User: The target is a DUF4348 domain-containing protein from Aquimarina.

Target sequence: MRIQDCIKLAGIYCLLWITTSSCRSDISSEKHQAWEVFTKKIETGDVAYLLAHSLDTIDCVDCNQRADQQRFPAWLVYKNYRDRLYNKNELNNRSYTVYEDDSIVRISYEFQENIFRLEGWNRIYMFRKKNDTYWFEGMITIP

Starting minibinder: DEDEFVIDVYTRDPGATEAEVLRRLRAYASAMGFEAEDPYIEEVERLPDGATRWRARARKRRRR

Here is the predicted structure of the unmutated complex.
Amino acid sequence: MRIQDCIKLAGIYCLLWITTSSCRSDISSEKHQAWEVFTKKIETGDVAYLLAHSLDTIDCVDCNQRADQQRFPAWLVYKNYRDRLYNKNELNNRSYTVYEDDSIVRISYEFQENIFRLEGWNRIYMFRKKNDTYWFEGMITIP
Amino acid sequence: DEDEFVIDVYTRDPGATEAEVLRRLRAYASAMGFEAEDPYIEEVERLPDGATRWRARARKRRRR
């Protein structure tokens, strides 16, 4: 079996249709897939994978033991606070928005407490894009 | 085009609607400091993992 032959054929097909400069669509699909993989690794506790794809210090607003601490060593978050970072029961089927600004990919989940008021918040997971690699920068919430 | 912007919304709820997606696009625009002009759904794609990708686009408009 020749995986390289399959890759070459798929590449030729993509080149034929990419002449319209629609690479951004493919990039968005890659971001969704990468996020699904990353969340699976959080769920299963694959700390080695998570650390290898994260900055040394990450934002985790819900990991705060004190009101003024928002950034934590990534290893500490993955050792002690994975469920505060990502809870499958809360997020597994929840809709989210993917957008990119200044080389940071953001995955945003909306939370609302009252449908008649804007008393909700957004939980935003951030990845810095360097070349073809995404590095997890953390999770924040904004009103 | 520098006066256009796009977002992707991923849903798994079969009850998801265009109106909800466009609301998210307008919320994004407002958070970035502008309004969405002529927003529309550019593409809807069912993905192999069961999620639906909604690509929404609009033009940027200065706040009045």

Model: All structures and binding outcomes here are computed predictions, not measurements.

User: The first step is p.Tyr10Phe/p.Ala27Arg. Binder Tyr10 touches target His32, Tyr96 and Val98 and hydrogen-bonds to Ser28's backbone; binder Ala27 has no steady partner. Does the variant retain less affinity than the starting template?

Model: Yes, it is predicted to retain less. The pose shifts, Phe10 loses the bond to target Ser28, and Arg27 reaches target Glu110, Leu118 and Gly120. The missing hydroxyl may contribute.

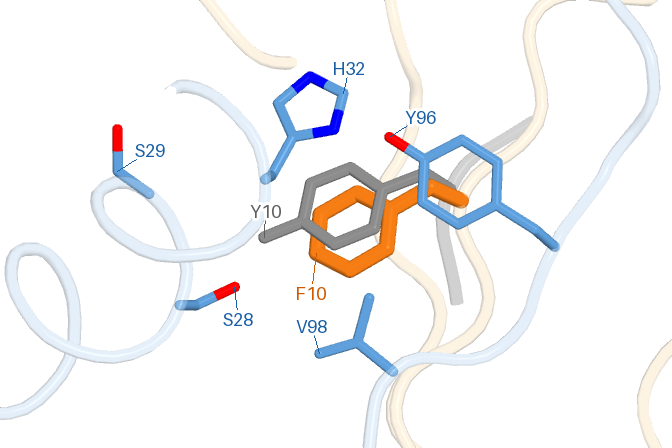
p.Tyr10Phe, old side chain gray and new orange, with target Ser28, His32 and Tyr96 in blue. In every panel, a dashed line is a polar contact in that particular model; some don't hold up in repeat predictions, and the text doesn't count them.

User: Binder Arg24 touches target Glu110, while Asp49 and Arg55 hydrogen-bond to target His32 and Ser28, respectively. Keep or toss p.Arg24Lys/p.Asp49Phe/p.Arg55Ala?

Model: Toss; predicted binding worsens sharply. No reliable pose emerges, so contacts cannot explain why.

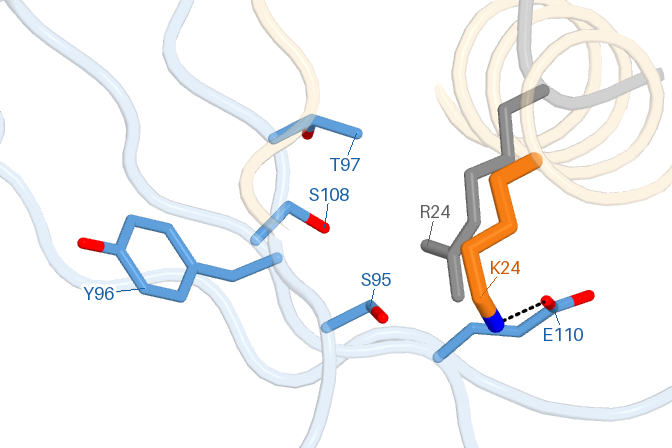
p.Arg24Lys near target Thr97 and Glu110.

User: Binder Arg53 only grazes target Ser29. How would p.Tyr10Phe/p.Ala27Arg/p.Arg53Gln, the first pair plus one substitution, fare?

Model: Likely better, and it becomes the template. Gln53 hydrogen-bonds to target Ser28, and Arg27 to target Gly120 and Asn122. Only Gln53 separates this from the first step, perhaps by restoring a partner for Ser28.

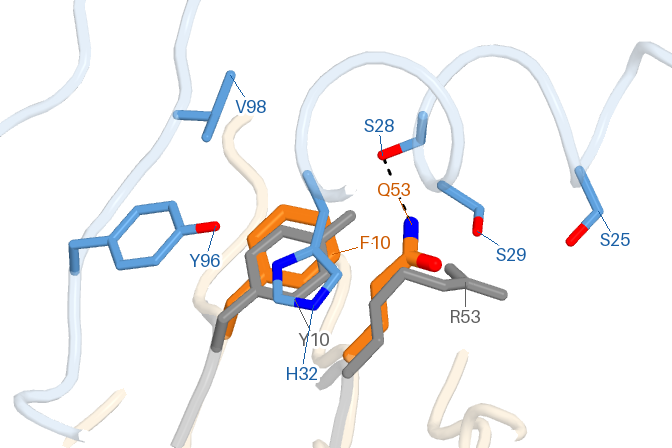
p.Tyr10Phe/p.Arg53Gln near target Ser28, His32 and Tyr96.

User: Binder Phe10 rests against target His32, Tyr96 and Val98, and Asp49 bonds to that histidine. Might p.Phe10Leu/p.Asp49Leu bind more poorly?

Model: Yes, far poorer binding is expected. Leu10 misses target Val98, and Leu49 has no lasting contact. Both reduced packing and the lost hydrogen bond could matter.

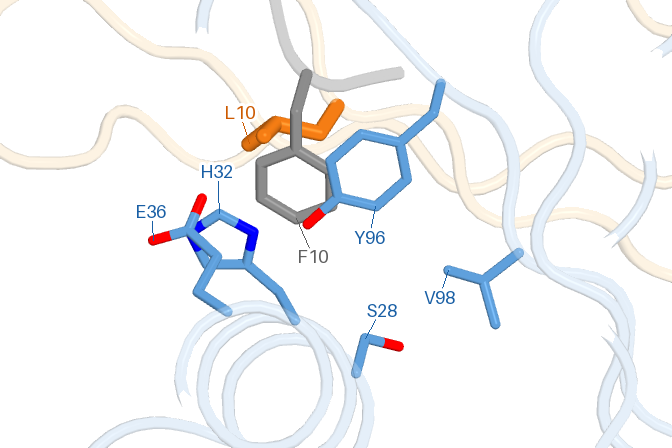
p.Phe10Leu near target His32, Tyr96 and Val98.

User: Binder Thr11 and Arg24 hydrogen-bond to target Ser95 and Thr97, respectively. Claim: p.Thr11Ala/p.Arg24Ser and the template bind about equally. True or false?

Model: False; modelled binding is much worse. Ala11 merely brushes target Ser95, and Ser24 bonds to target Glu110 instead. That apparently cannot replace two bonds along one target strand.

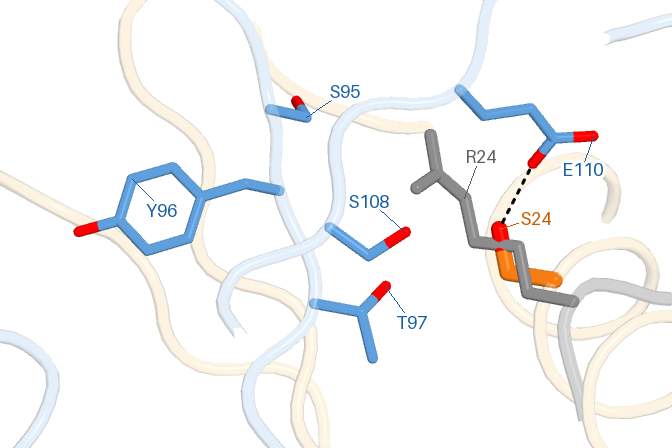
p.Arg24Ser near target Thr97 and Glu110.

User: Binder Leu47 lies against target Ser29 and His32, while Asp49 and Gln53 bond to target His32 and Ser28. What does p.Leu47Lys/p.Asp49Asn/p.Gln53Arg do to affinity?

Model: It greatly reduces predicted affinity. The binder cannot be placed with confidence, leaving the cause unresolved.

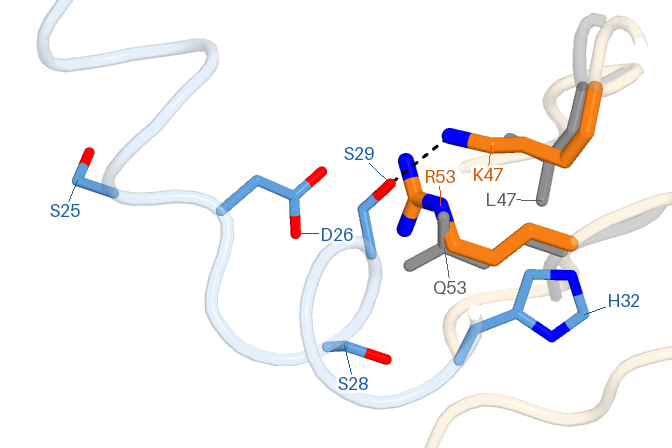
p.Leu47Lys/p.Gln53Arg near target Ser28, Ser29 and His32.

User: Binder Arg27 bonds to target Gly120 and Asn122; Leu47 and Gln53 cover target Ser28, Ser29 and His32. Does p.Arg27Trp/p.Leu47Arg/p.Gln53Asn retain less affinity?

Model: Yes, far less in the prediction. Trp27 lies against target Tyr99 and Asn122, Arg47 touches target His32, and the shorter Asn53 scarcely reaches target Ser28, which also loses its bond to binder Asp8. Packing seemingly fails to offset the lost hydrogen bonds.

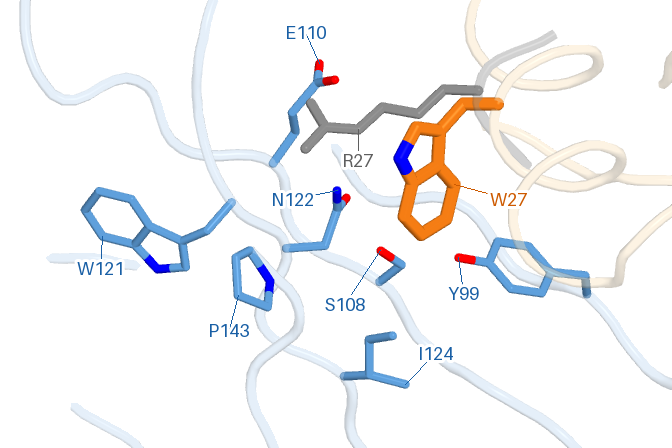
p.Arg27Trp near target Tyr99 and Asn122.

User: Binder Asp8 and Gln53 bond to target Ser28, Arg24 bonds to target Thr97, and Leu47 meets target Ser29 and His32. Keep or toss p.Asp8Asn/p.Arg24Phe/p.Leu47Ile/p.Gln53Glu?

Model: Toss; computed binding falls steeply. Asn8 and Glu53 preserve their bonds, but Phe24 only packs against target Ser95 and Glu110, and Ile47 hardly meets target His32. Those two may be responsible, though neither is isolated.

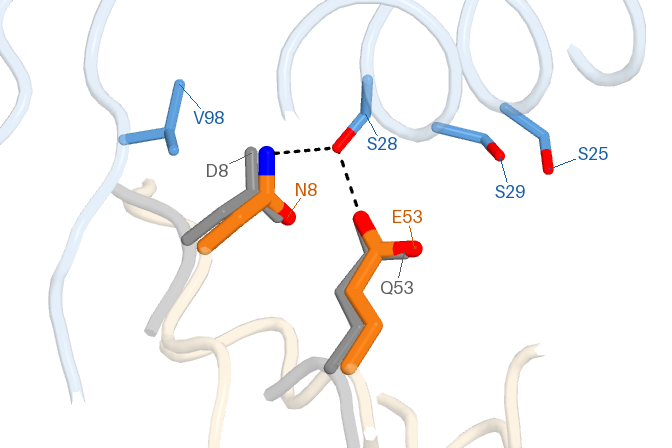
p.Asp8Asn/p.Gln53Glu near target Ser28 and Val98.

User: Binder Ile7 touches target Thr97 and Tyr99, Glu45 bonds to target Ser25, and Leu47 and Asp49 share target His32. How would p.Ile7Val/p.Glu45Leu/p.Leu47Met/p.Asp49Pro fare?

Model: Likely far worse than the template. Val7 and Met47 keep their partners, but Leu45 and Pro49 disengage. Neither of those side chains can hydrogen-bond, which plausibly contributes.

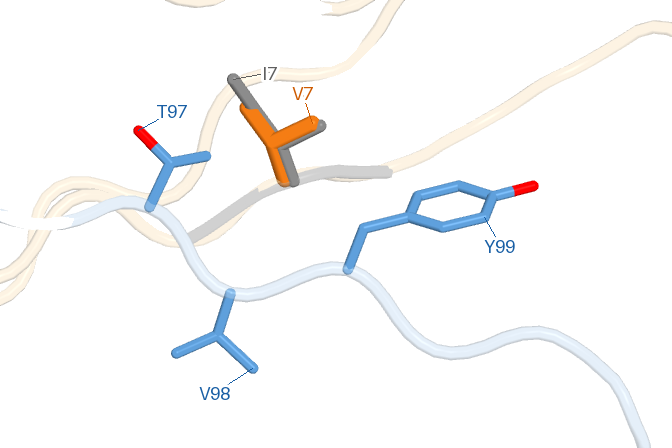
p.Ile7Val near target Thr97 and Tyr99.

User: Binder Val9 sits against target Thr97, and Met32 grazes target Asp101. Might p.Val9Tyr/p.Met32Lys bind more poorly?

Model: No; it should bind better, and becomes the template. Tyr9 hydrogen-bonds to target Ser95 and touches Tyr96. Lys32 forms a salt bridge with target Asp101 despite nearby target Arg106, and binder Tyr28 also bonds to that aspartate. Either substitution could supply the gain.

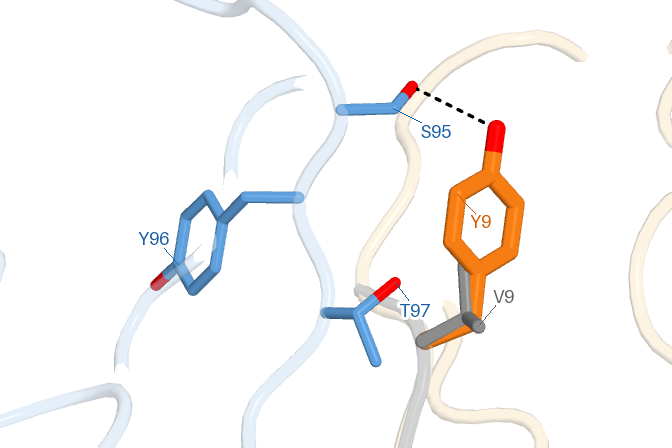
p.Val9Tyr near target Ser95, Tyr96 and Thr97.

User: Binder Val6 skims target Tyr99, Ile7 touches target Thr97, and Lys32 pairs with target Asp101. True or false: p.Val6Ala/p.Ile7Met/p.Lys32Ala binds about as well as the template?

Model: False; it is predicted to bind worse. Ala6 and Met7 keep similar contacts, but target Asp101 loses both the salt bridge and the bond from binder Tyr28, the likeliest cost.

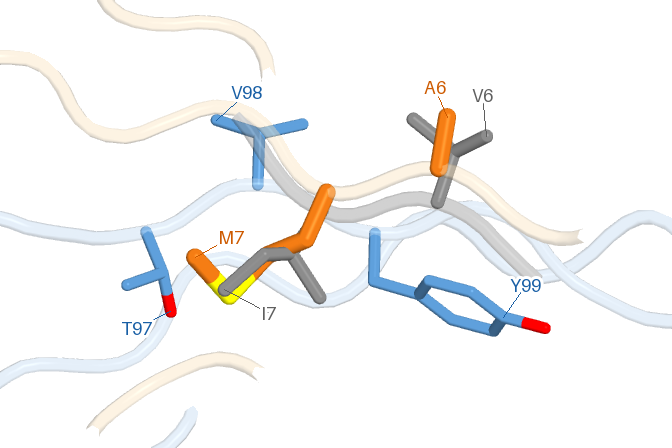
p.Val6Ala/p.Ile7Met near target Thr97 and Tyr99.

User: Binder Tyr28 contacts target Tyr99 and Asp101, while its helix neighbour Ala29 has no stable partner. What does p.Tyr28Arg/p.Ala29Leu do to affinity?

Model: It sharply reduces modelled affinity. Arg28 engages target Thr97 and Glu110, Leu29 stays unengaged, and the pose shifts. Binder Arg23 loses its salt bridge to Glu110, suggesting that the arginines compete in this template.

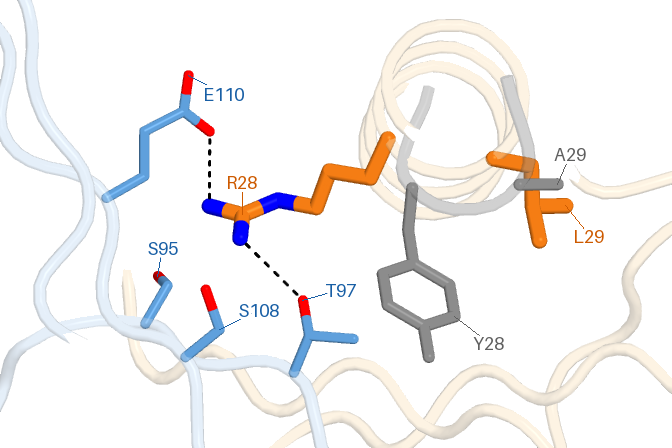
p.Tyr28Arg/p.Ala29Leu near target Thr97 and Glu110, with the old binder laid onto the new pose.

User: Binder Ile7 touches target Thr97, and loop residue Arg12 touches target Asn93. Does p.Ile7Asn/p.Arg12His retain less affinity?

Model: Yes, much less is expected. Without a dependable pose, contacts offer no explanation.

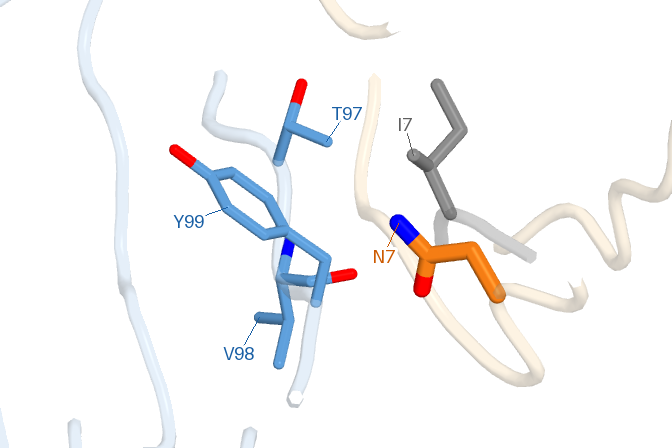
p.Ile7Asn near target Thr97 and Tyr99, with the variant laid onto the template's pose.

User: Binder Ile7 meets target Thr97, and Phe10 nestles among target Ser28, Ser29, His32, Tyr96 and Val98. Keep or toss p.Ile7Phe/p.Phe10Lys?

Model: Toss; predicted binding is far worse, with no trustworthy placement. Burying lysine's charge where the ring sits may be costly, but Phe7 could also interfere.

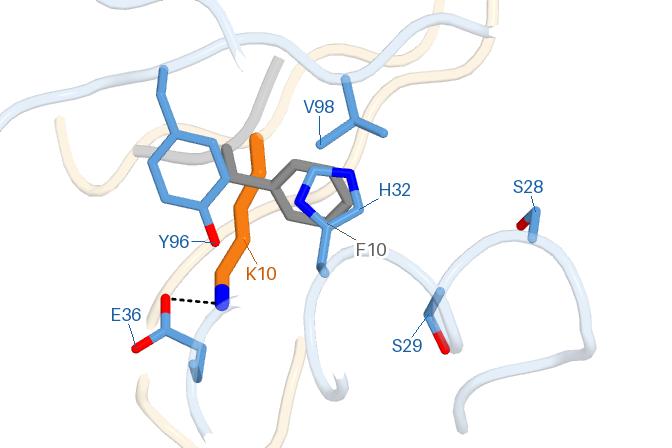
p.Phe10Lys near target His32, Tyr96 and Val98.

User: Binder Tyr9 contacts target Ser95 and Tyr96, and Tyr28 contacts target Tyr99 and Asp101; binder Glu20 and Ala29 lack steady partners. How would p.Tyr9Val/p.Glu20Asp/p.Tyr28Arg/p.Ala29Leu fare?

Model: Likely better, making it the template. Val9 returns to target Thr97, which regains its bond to binder Arg24. Binder Arg28 and Phe5 lie against target Tyr99, while Asp20 and Leu29 remain unengaged. Val9, Asp20 or both apparently let the previously unfavorable Arg28 and Leu29 fit; how is unclear.

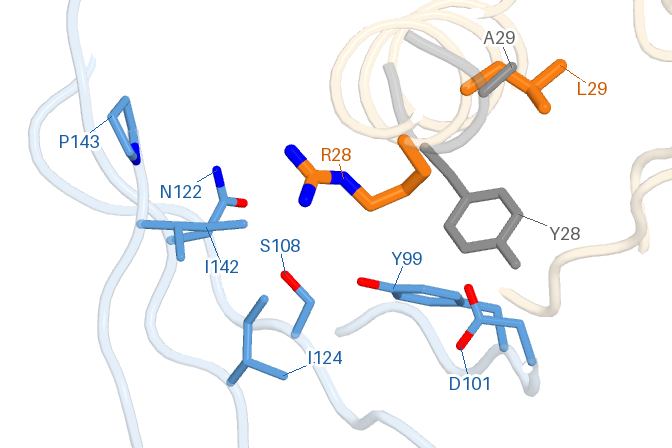
p.Tyr28Arg/p.Ala29Leu near target Tyr99 and Asp101.

User: Binder Phe10 touches target Ser29, His32, Tyr96 and Val98, and Arg12 touches target Asn93. Might p.Phe10Leu/p.Arg12Lys bind more poorly?

Model: Yes, poorer binding is expected. Lys12 gains contacts, including a salt bridge to target Glu36, but Leu10 again misses target Val98, and binder Asp49 loses its bond to target His32. The losses seem to outweigh the gains.

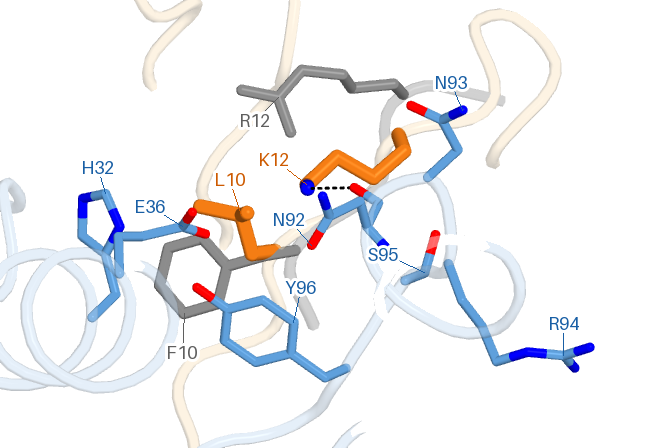
p.Phe10Leu/p.Arg12Lys near target His32, Glu36 and Tyr96.

User: Which design is best overall?

Model: The template from step fifteen, which has a confidently modelled interface and is predicted to bind far better than the start. It carries p.Tyr10Phe/p.Glu20Asp/p.Ala27Arg/p.Tyr28Arg/p.Ala29Leu/p.Met32Lys/p.Arg53Gln.

Final sequence: DEDEFVIDVFTRDPGATEADVLRRLRRRLSAKGFEAEDPYIEEVERLPDGATQWRARARKRRRR

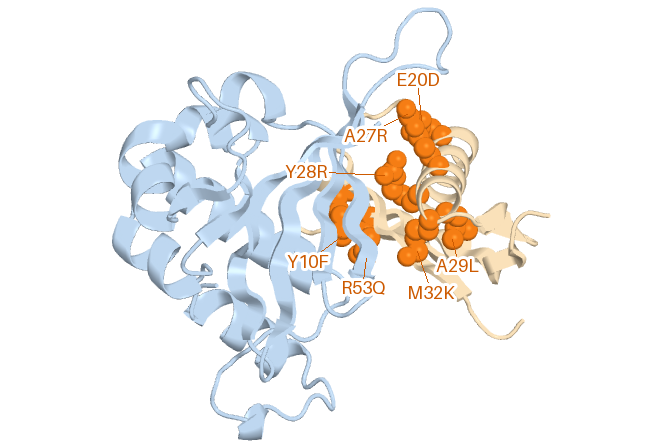
The final complex, target pale blue and binder pale orange, with side chains that differ from the start as orange spheres.

User: What does this target want from a binder?

Model: The predictions favor strand pairing, with the backbones of binder Asp8 and Phe10 bonded to target Val98 and Tyr96. Along that binder strand, they favor an aromatic ring at 10, hydrophobic side chains at 7 and 9 against target Thr97, and Thr11's hydroxyl for target Ser95.

On the binder's helix, they favor positive residues: Arg23 and Arg27 for target Glu110, Arg24 for target Thr97, and Lys32 for target Asp101. Elsewhere, binder Leu47 and Asp49 hold target His32, and Gln53, the only isolated gain, bonds to target Ser28.

They disfavor leucine or lysine at 10, replacing Leu47, and removing those polar partners, though these substitutions all come in groups. Binder Arg28 suits one background and not another, so combinations need judging together.